# Antibody Fv designs against an ArnR1-like winged helix-turn-helix protein

The target is an ArnR1-like winged helix-turn-helix domain-containing protein from a Hadesarchaea archaeon.

Target sequence: MGITEDIQWLKSDEGSLLTIFAIIAKSGPCSLRQIKMSYSKNGDWWPVKLYVKMLEEKKIVEEREGEYSLTEYGKKILETIKATEDLTAL

Starting Fv, with heavy (HC) and light (LC) chains each numbered sequentially: VH: EVQLVESGGGLVQPGGSLRLSCAASGFTIDDDAMHWVRQAPGKGLEWVASIYTEMGSTSYADSVKGRFTISADTSKNTAYLQMNSLRAEDTAVYYCARLDVDIDTSRGGTPTLNSYWGQGTLVTVSS VL: DIQMTQSPSSLSASVGDRVTITCRASQSISSILAWYQQKPGKAPKLLIYSASRLASGVPSRFSGSRSGTDFTLTISSLQPEDFATYYCQQYRTRRWTFGQGTKVEIK

Co-folded model of the target and the binder:
């Protein structure tokens, strides 16, 4: 139903959402500060809060006491990407 | 309600100093960035400095680096801009600003980005 | 730094006109671009973020678009309250940069 569209949405805008998704997949549960630090080595983390909240709205990630992790739907997205993509950065 | 209120502007001679304040209410400044943006009379917007209090980092425009210092006092929920060695070209209205994520209830609770600006404080550098 | 080249610097229009303002980034900023409206004596107000998303409370006659490093703000039917100066701004990096502004004046 929406998983293929959500994967394409994650890849949109030069992959910024996909990068944030991958950080949470790898390092979750993680704080917004930890995501910001991982997103940009040069401190270019300005859009991270907005994009994390958009992932949360789509039920791809969830927040508990200031920490973010993948939902069960987010884990399904991750496994689908791994099965169809050879992405070592994930 | 989010509010930002600048203060500390005034008339100063070249080479002088001023400290601007940006008092914040309706949010806590320690969780993301605060910015100073200036606008010379009749001119456009120019970014001056940013502080990311949680991350412990600052950034400055090349035109002010070494002369201006941005800081924050989280206990007072206030950001500051210390301006030293002022020049005529620093004459401007100085705004403090913040970008933050809000919930747009008119669109079913969708996260959105909004900007918050103070009303500005005028700094005039003149002999 | 990333330069934002905005055009035109000014334009005259009538109520009801379609208005288009453009902004070009000197390098890729993804879609991390904002448009602001500023009226005399007031602070800027965010209209558009992420190149094409409306900020809260902004009328739907405002829209934004991106093609590569070229960005467009469109007002589909100009209203009396829309006479103002408009700025684009990249916020892709910590070192924000603004376009030089476009003044929209009543014809």
């Amino acid at each position: 139903m929406g998983i293929t569209e959500d994967i394409q949405w994650l890849k949109s805008d030069e992959g910024s959402l996909l990068t944030i998704f991958a950080i949470i997949a790898k390092s979750g549960p993680c704080s917004l500060r930890q995501i910001k630090m991982s997103y940009s080595k040069n401190g270019d983390w300005w859009p991270v809060k907005l994009y994390v909240k958009m992932l949360e709205e789509k039920k791809i990630v969830e927040e508990r006491e200031g920490e973010y992790s993948l939902t069960e739907y987010g884990k399904k997205i991750l496994e689908t990407i791994k099965a169809t993509e050879d992405l070592t950065a994930l | 309600e989010v509010q930002l209120v600048e203060s500390g502007g005034g008339l100063v001679q070249p080479g002088g100093s001023l400290r601007l304040s940006c008092a914040a209410s309706g949010f806590t400044i320690d969780d993301d960035a605060m910015h100073w943006v200036r606008q010379a009379p009749g001119k456009g917007l120019e970014w001056v400095a940013s502080i990311y209090t949680e991350m412990g980092s600052t950034s400055y425009a090349d035109s002010v680096k070494g002369r201006f210092t941005i800081s924050a006092d989280t206990s007072k929920n206030t950001a500051y801009l210390q301006m030293n060695s002022l020049r005529a070209e620093d004459t401007a209205v100085y705004y403090c600003a913040r970008l933050d994520v809000d919930i747009d209830t008119s669109r079913g609770g969708t996260p959105t980005l909004n900007s918050y600006w103070g009303q500005g404080t005028l700094v005039t550098v003149s002999s | 730094d990333i330069q934002m080249t905005q055009s035109p610097s000014s334009l005259s229009a009538s109520v009801g006109d379609r208005v288009t303002i453009t902004c070009r980034a000197s390098q890729s900023i993804s879609s991390i671009l904002a448009w602001y409206q500023q009226k005399p004596g007031k602070a800027p107000k965010l209209l558009i973020y992420s190149a094409s998303r409306l900020a809260s409370g902004v009328p739907s006659r405002f829209s934004g678009s991106r093609s590569g490093t070229d960005f467009t703000l469109t007002i589909s039917s100009l209203q009396p309250e829309d006479f103002a100066t408009y700025y684009c701004q990249q916020y892709r990096t910590r070192r924000w940069t603004f376009g030089q502004g476009t003044k929209v004046e009543i014809k």

All structures and effects of sequence changes here come from computer prediction, not measurement.

## HC D32Y / LC S28N

HC Asp32 grazes target Lys49, and LC Ser28 grazes target Glu14. If both are replaced, the binder is predicted to bind far worse. No reliable pose emerges. Losing an acid near Lys49 may hurt, but the replacements are not tested separately.

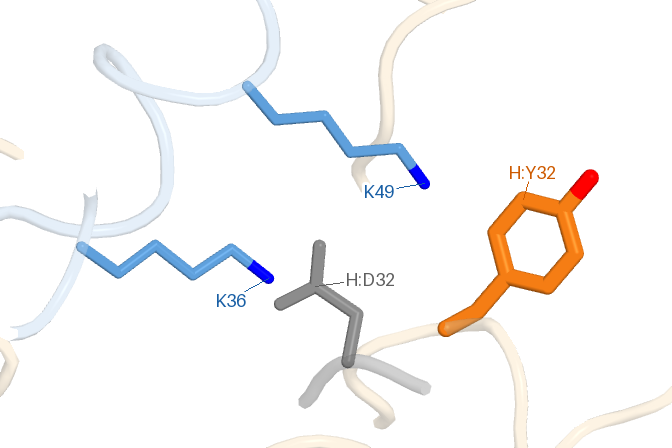
HC D32Y near target Lys36 and Lys49, with old side chains gray, new ones orange and target residues blue. The close-ups each come from a single predicted structure, whose polar contacts are dashed; a bond that most other predictions lack is treated as absent in the text.

## LC S30N/S50R

LC Ser30 brushes target Asp13 and Glu14, while LC Ser50 brushes target Leu50. Introduce this pair and what you get is a steep decline in predicted binding. The pose becomes uncertain, possibly because a long, charged arginine fits poorly beside the leucine.

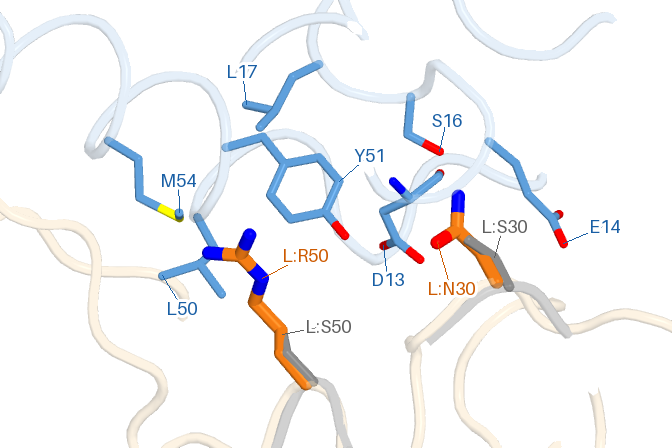
LC S30N/S50R overlaid on the baseline pose, near target Asp13, Glu14 and Leu50.

## LC Y91F

LC Tyr91, in CDR-L3, rests against target Trp46. The predicted effect on binding, judged against the baseline, is about neutral. Phenylalanine keeps the contact, suggesting that the hydroxyl adds little. The baseline retains tyrosine.

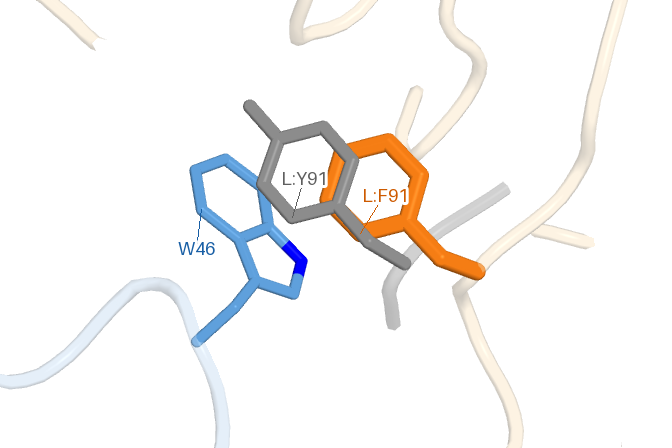
LC Y91F beside target Trp46.

## HC L99D/P111V

In CDR-H3, HC Leu99 touches target Trp46, and HC Pro111 lies against target Lys53 and Glu57. With these replacements, the binder should bind about equally well in the model, so neither is kept.

HC Asp99 loses Trp46, while HC Val111 adds target Met54 and a backbone hydrogen bond to Glu57. Elsewhere, HC Asp32 forms a salt bridge with target Lys49. Gains and losses may cancel.

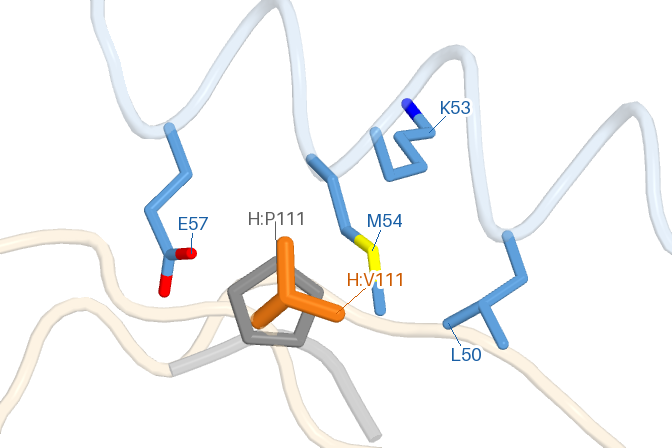
HC P111V among target Lys53, Met54 and Glu57.

## HC P111D/L113F

HC Pro111 contacts target Lys53 and Glu57, and HC Leu113 just reaches target Leu50. Make both replacements and you get a large drop in computed binding, with no dependable pose. An acid near Glu57 could be repelled, though the bulkier phenylalanine may also be responsible.

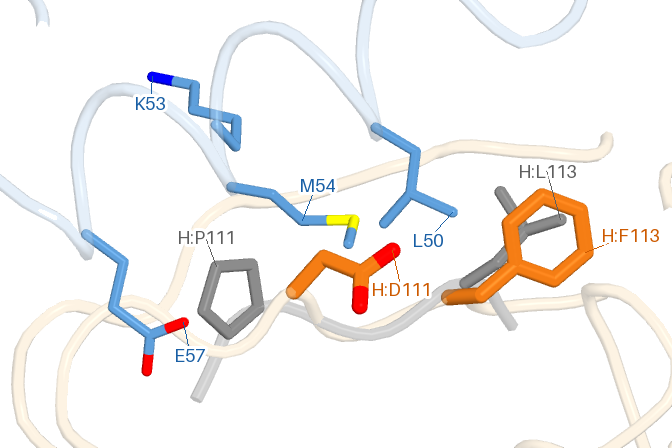
HC P111D/L113F overlaid on the baseline pose, near target Leu50, Lys53 and Glu57.

## HC T110E

HC Thr110, in CDR-H3, touches and hydrogen-bonds to target Glu57. The expected effect on binding is roughly neutral, and the baseline stands. The new glutamate finds no lasting partner, while LC Arg92 gains a salt bridge to target Asp44. The threonine's bond seems dispensable, or is compensated for.

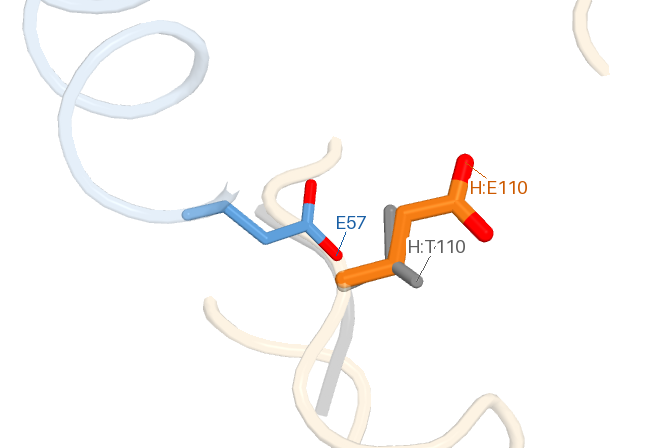
HC T110E near target Glu57.

## HC V101M

HC Val101, in CDR-H3, nestles against target Lys49, Leu50 and Lys53. If it becomes methionine, the binder is predicted to bind worse. The model cannot place this design with confidence. Compact valine probably suits the leucine and the nonpolar lysine stems better than a longer side chain does.

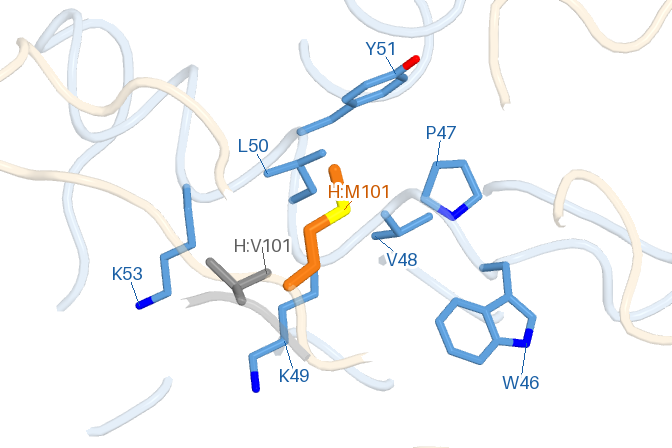
HC V101M overlaid on the baseline pose, near target Lys49, Leu50 and Lys53.

## HC P111L

HC Pro111 sits against the target helix at Lys53 and Glu57. Introduce leucine and what you get is a large improvement in predicted binding. This design becomes the baseline.

HC Leu111 keeps those contacts and adds target Met54 and a backbone hydrogen bond to Glu57. Leucine offers more nonpolar reach and, unlike proline, a backbone NH. Valine made the same contacts without a gain, so either leucine fits better or the accompanying HC L99D masked a benefit.

Other contacts shift too. At target Lys49, HC Asp32 takes over the salt bridge from HC Asp100, and an unfavorable approach by HC Arg98 disappears. HC Ala33 meets target Trp46, HC Tyr52 hydrogen-bonds to target Lys36, and LC Arg66 loses its salt bridge to target Glu14.

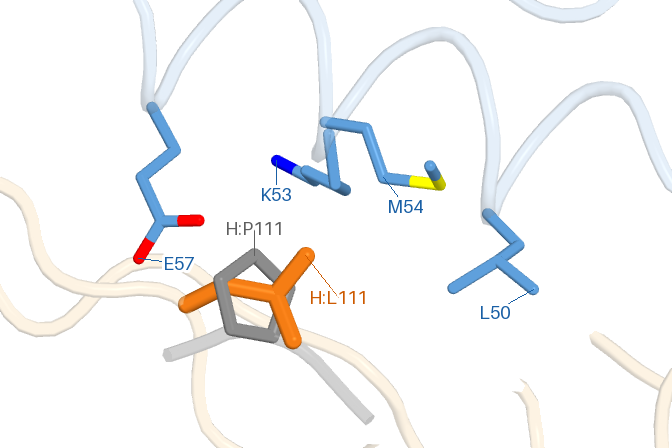
HC P111L among target Leu50, Lys53, Met54 and Glu57.

## HC T28S/Y52S

HC Thr28, in CDR-H1, has no stable target contact. HC Tyr52, in CDR-H2, lies against target Lys36 and Trp45 and hydrogen-bonds to the lysine. The predicted effect on binding, relative to the baseline, is an improvement, and both replacements carry forward.

HC Ser28 remains off the target, while HC Ser52 keeps only Trp45. These contacts do not explain the gain. A smaller residue at 52 may let the loop settle closer, but neither replacement is tested alone.

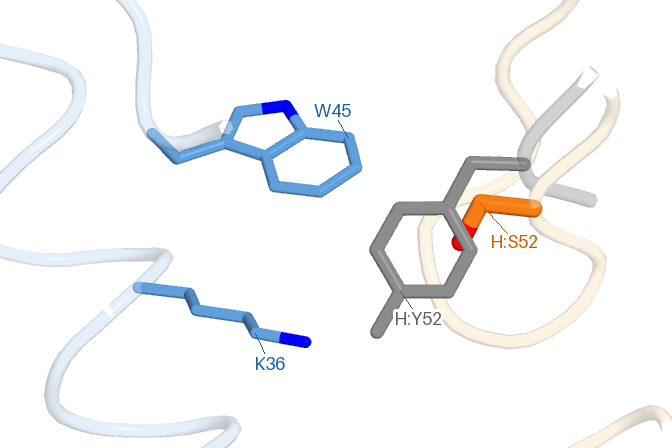
HC Y52S beside target Lys36 and Trp45.

## HC M55F / LC I32F

HC Met55, in CDR-H2, covers target Lys36, Met37 and Trp45. LC Ile32, in CDR-L1, touches target Leu50 and Tyr51. If both become phenylalanine, the binder is expected to bind about equally well, leaving the baseline unchanged.

HC Phe55 loses Lys36, LC Phe32 adds target Met54, and HC Gly108 loses its backbone hydrogen bond to target Lys59. Both nonpolar patches appear to tolerate a ring.

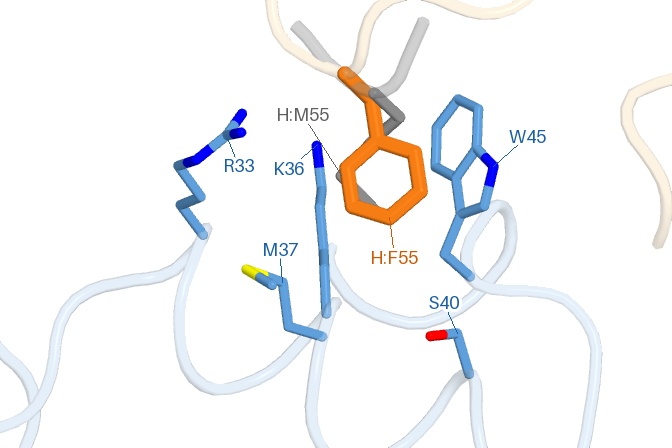
HC M55F near target Lys36, Met37 and Trp45.

## HC M55L / LC R92H

HC Met55 contacts target Lys36, Met37 and Trp45. LC Arg92, in CDR-L3, makes a salt bridge with target Asp13 and a hydrogen bond to target Tyr51. Introduce this pair and you get no real shift in modelled binding, so it is not adopted.

HC Leu55 loses Met37, and LC His92 gives up the Tyr51 bond but hydrogen-bonds to Asp13. New contacts from HC Ala33 and Ser57 to Trp45 may make up the difference.

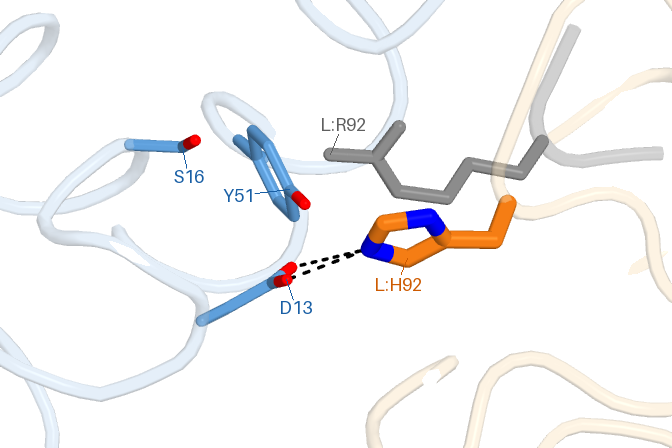
LC R92H near target Asp13 and Tyr51.

## HC T105Y

HC Thr105, in CDR-H3, has no persistent target partner. The computed effect of tyrosine on binding is about neutral, and the baseline keeps threonine. HC Tyr105 hydrogen-bonds to target Glu56, but such a bond may gain little if it merely displaces water.

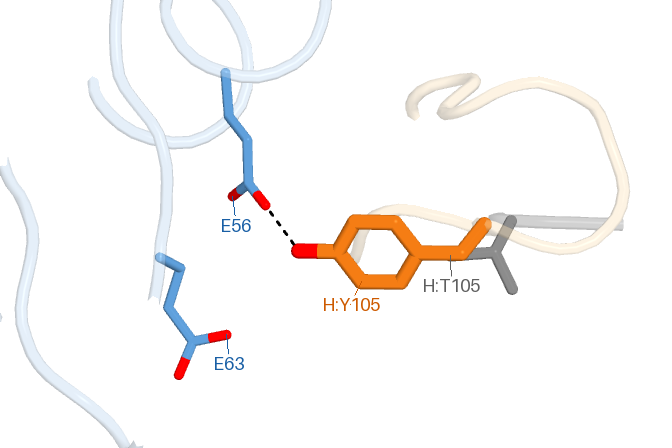
HC T105Y near target Glu56 and Glu63.

## HC S52W

HC Ser52 touches target Trp45. If tryptophan goes here, the binder is predicted to bind worse. The ring contacts both Trp45 and Trp46 of the target, yet its bulk may keep neighboring residues from seating well. That would fit the earlier gain when tyrosine gave way to serine.

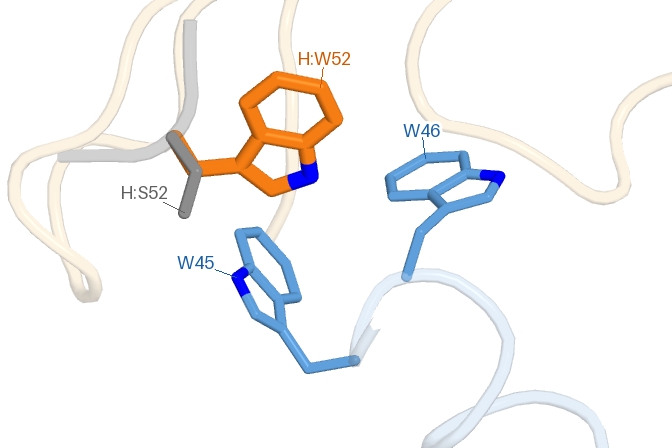
HC S52W beside target Trp45 and Trp46.

## HC M55D / LC R92Y

HC Met55 lies across target Lys36, Met37 and Trp45, while LC Arg92 bonds with target Asp13 and Tyr51. Make these replacements and what you get is a decline in predicted binding.

HC Asp55 retains only Trp45, and LC Tyr92 merely skims the surface. Burying a charge at a nonpolar patch or losing the polar link to Asp13 could each account for it.

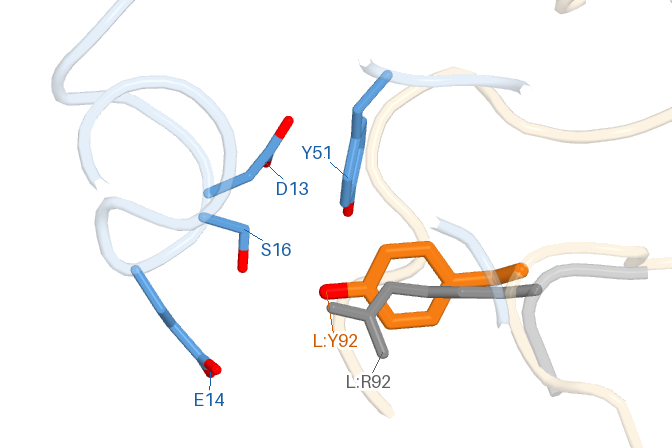
LC R92Y near target Asp13, Glu14 and Tyr51.

## HC S52T/L111H

HC Ser52 contacts target Trp45. HC Leu111 contacts target Lys53, Met54 and Glu57. The predicted effect on binding, judged against the baseline, is a reduction.

HC Thr52 keeps Trp45. HC His111 adds a hydrogen bond to Glu57 but loses Lys53. Poorer nonpolar packing is a plausible cause, though threonine's extra methyl group could contribute.

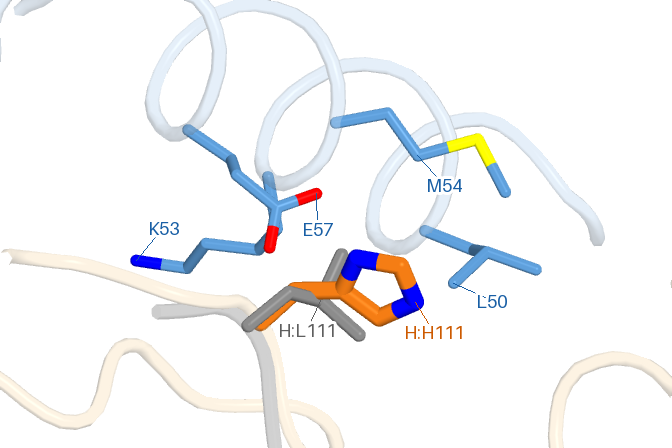
HC L111H among target Lys53, Met54 and Glu57.

## The final design and what the target wants

The best design carries HC T28S/Y52S/P111L. It has a confidently modelled interface and is predicted to bind far better than the start.

Final sequence: VH: EVQLVESGGGLVQPGGSLRLSCAASGFSIDDDAMHWVRQAPGKGLEWVASISTEMGSTSYADSVKGRFTISADTSKNTAYLQMNSLRAEDTAVYYCARLDVDIDTSRGGTLTLNSYWGQGTLVTVSS VL: DIQMTQSPSSLSASVGDRVTITCRASQSISSILAWYQQKPGKAPKLLIYSASRLASGVPSRFSGSRSGTDFTLTISSLQPEDFATYYCQQYRTRRWTFGQGTKVEIK

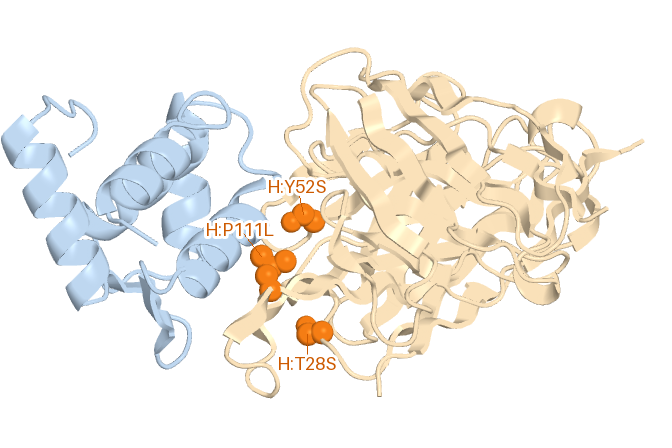
The final complex, with the target pale blue, the binder pale orange and changed side chains as orange spheres.

The predictions favor aliphatic side chains along the target helix from Lys49 to Glu57. Leucine at HC 111 has the clearest support, with compact valine at HC 101 and HC Ile103 alongside. Around target Trp45, they favor small serine at HC 52 and a hydrophobic residue at HC 55. Target Trp46 is held by HC Ala33 and His35 together with CDR-L3, while nonpolar LC 32 covers target Leu50 and Tyr51.

Complementary charges complete the modelled interface. HC Asp32 and Glu54 pair with target Lys49 and Lys36, and LC Arg53 and Arg92 with target Glu57 and Asp13.

The predictions argue against methionine at HC 101 and tryptophan at HC 52. Less certainly, since they come from paired replacements, they disfavor polar residues at HC 111, an acid at HC 55, tyrosine at HC 32 or LC 92, and enlarging the serines at LC 30 and 50.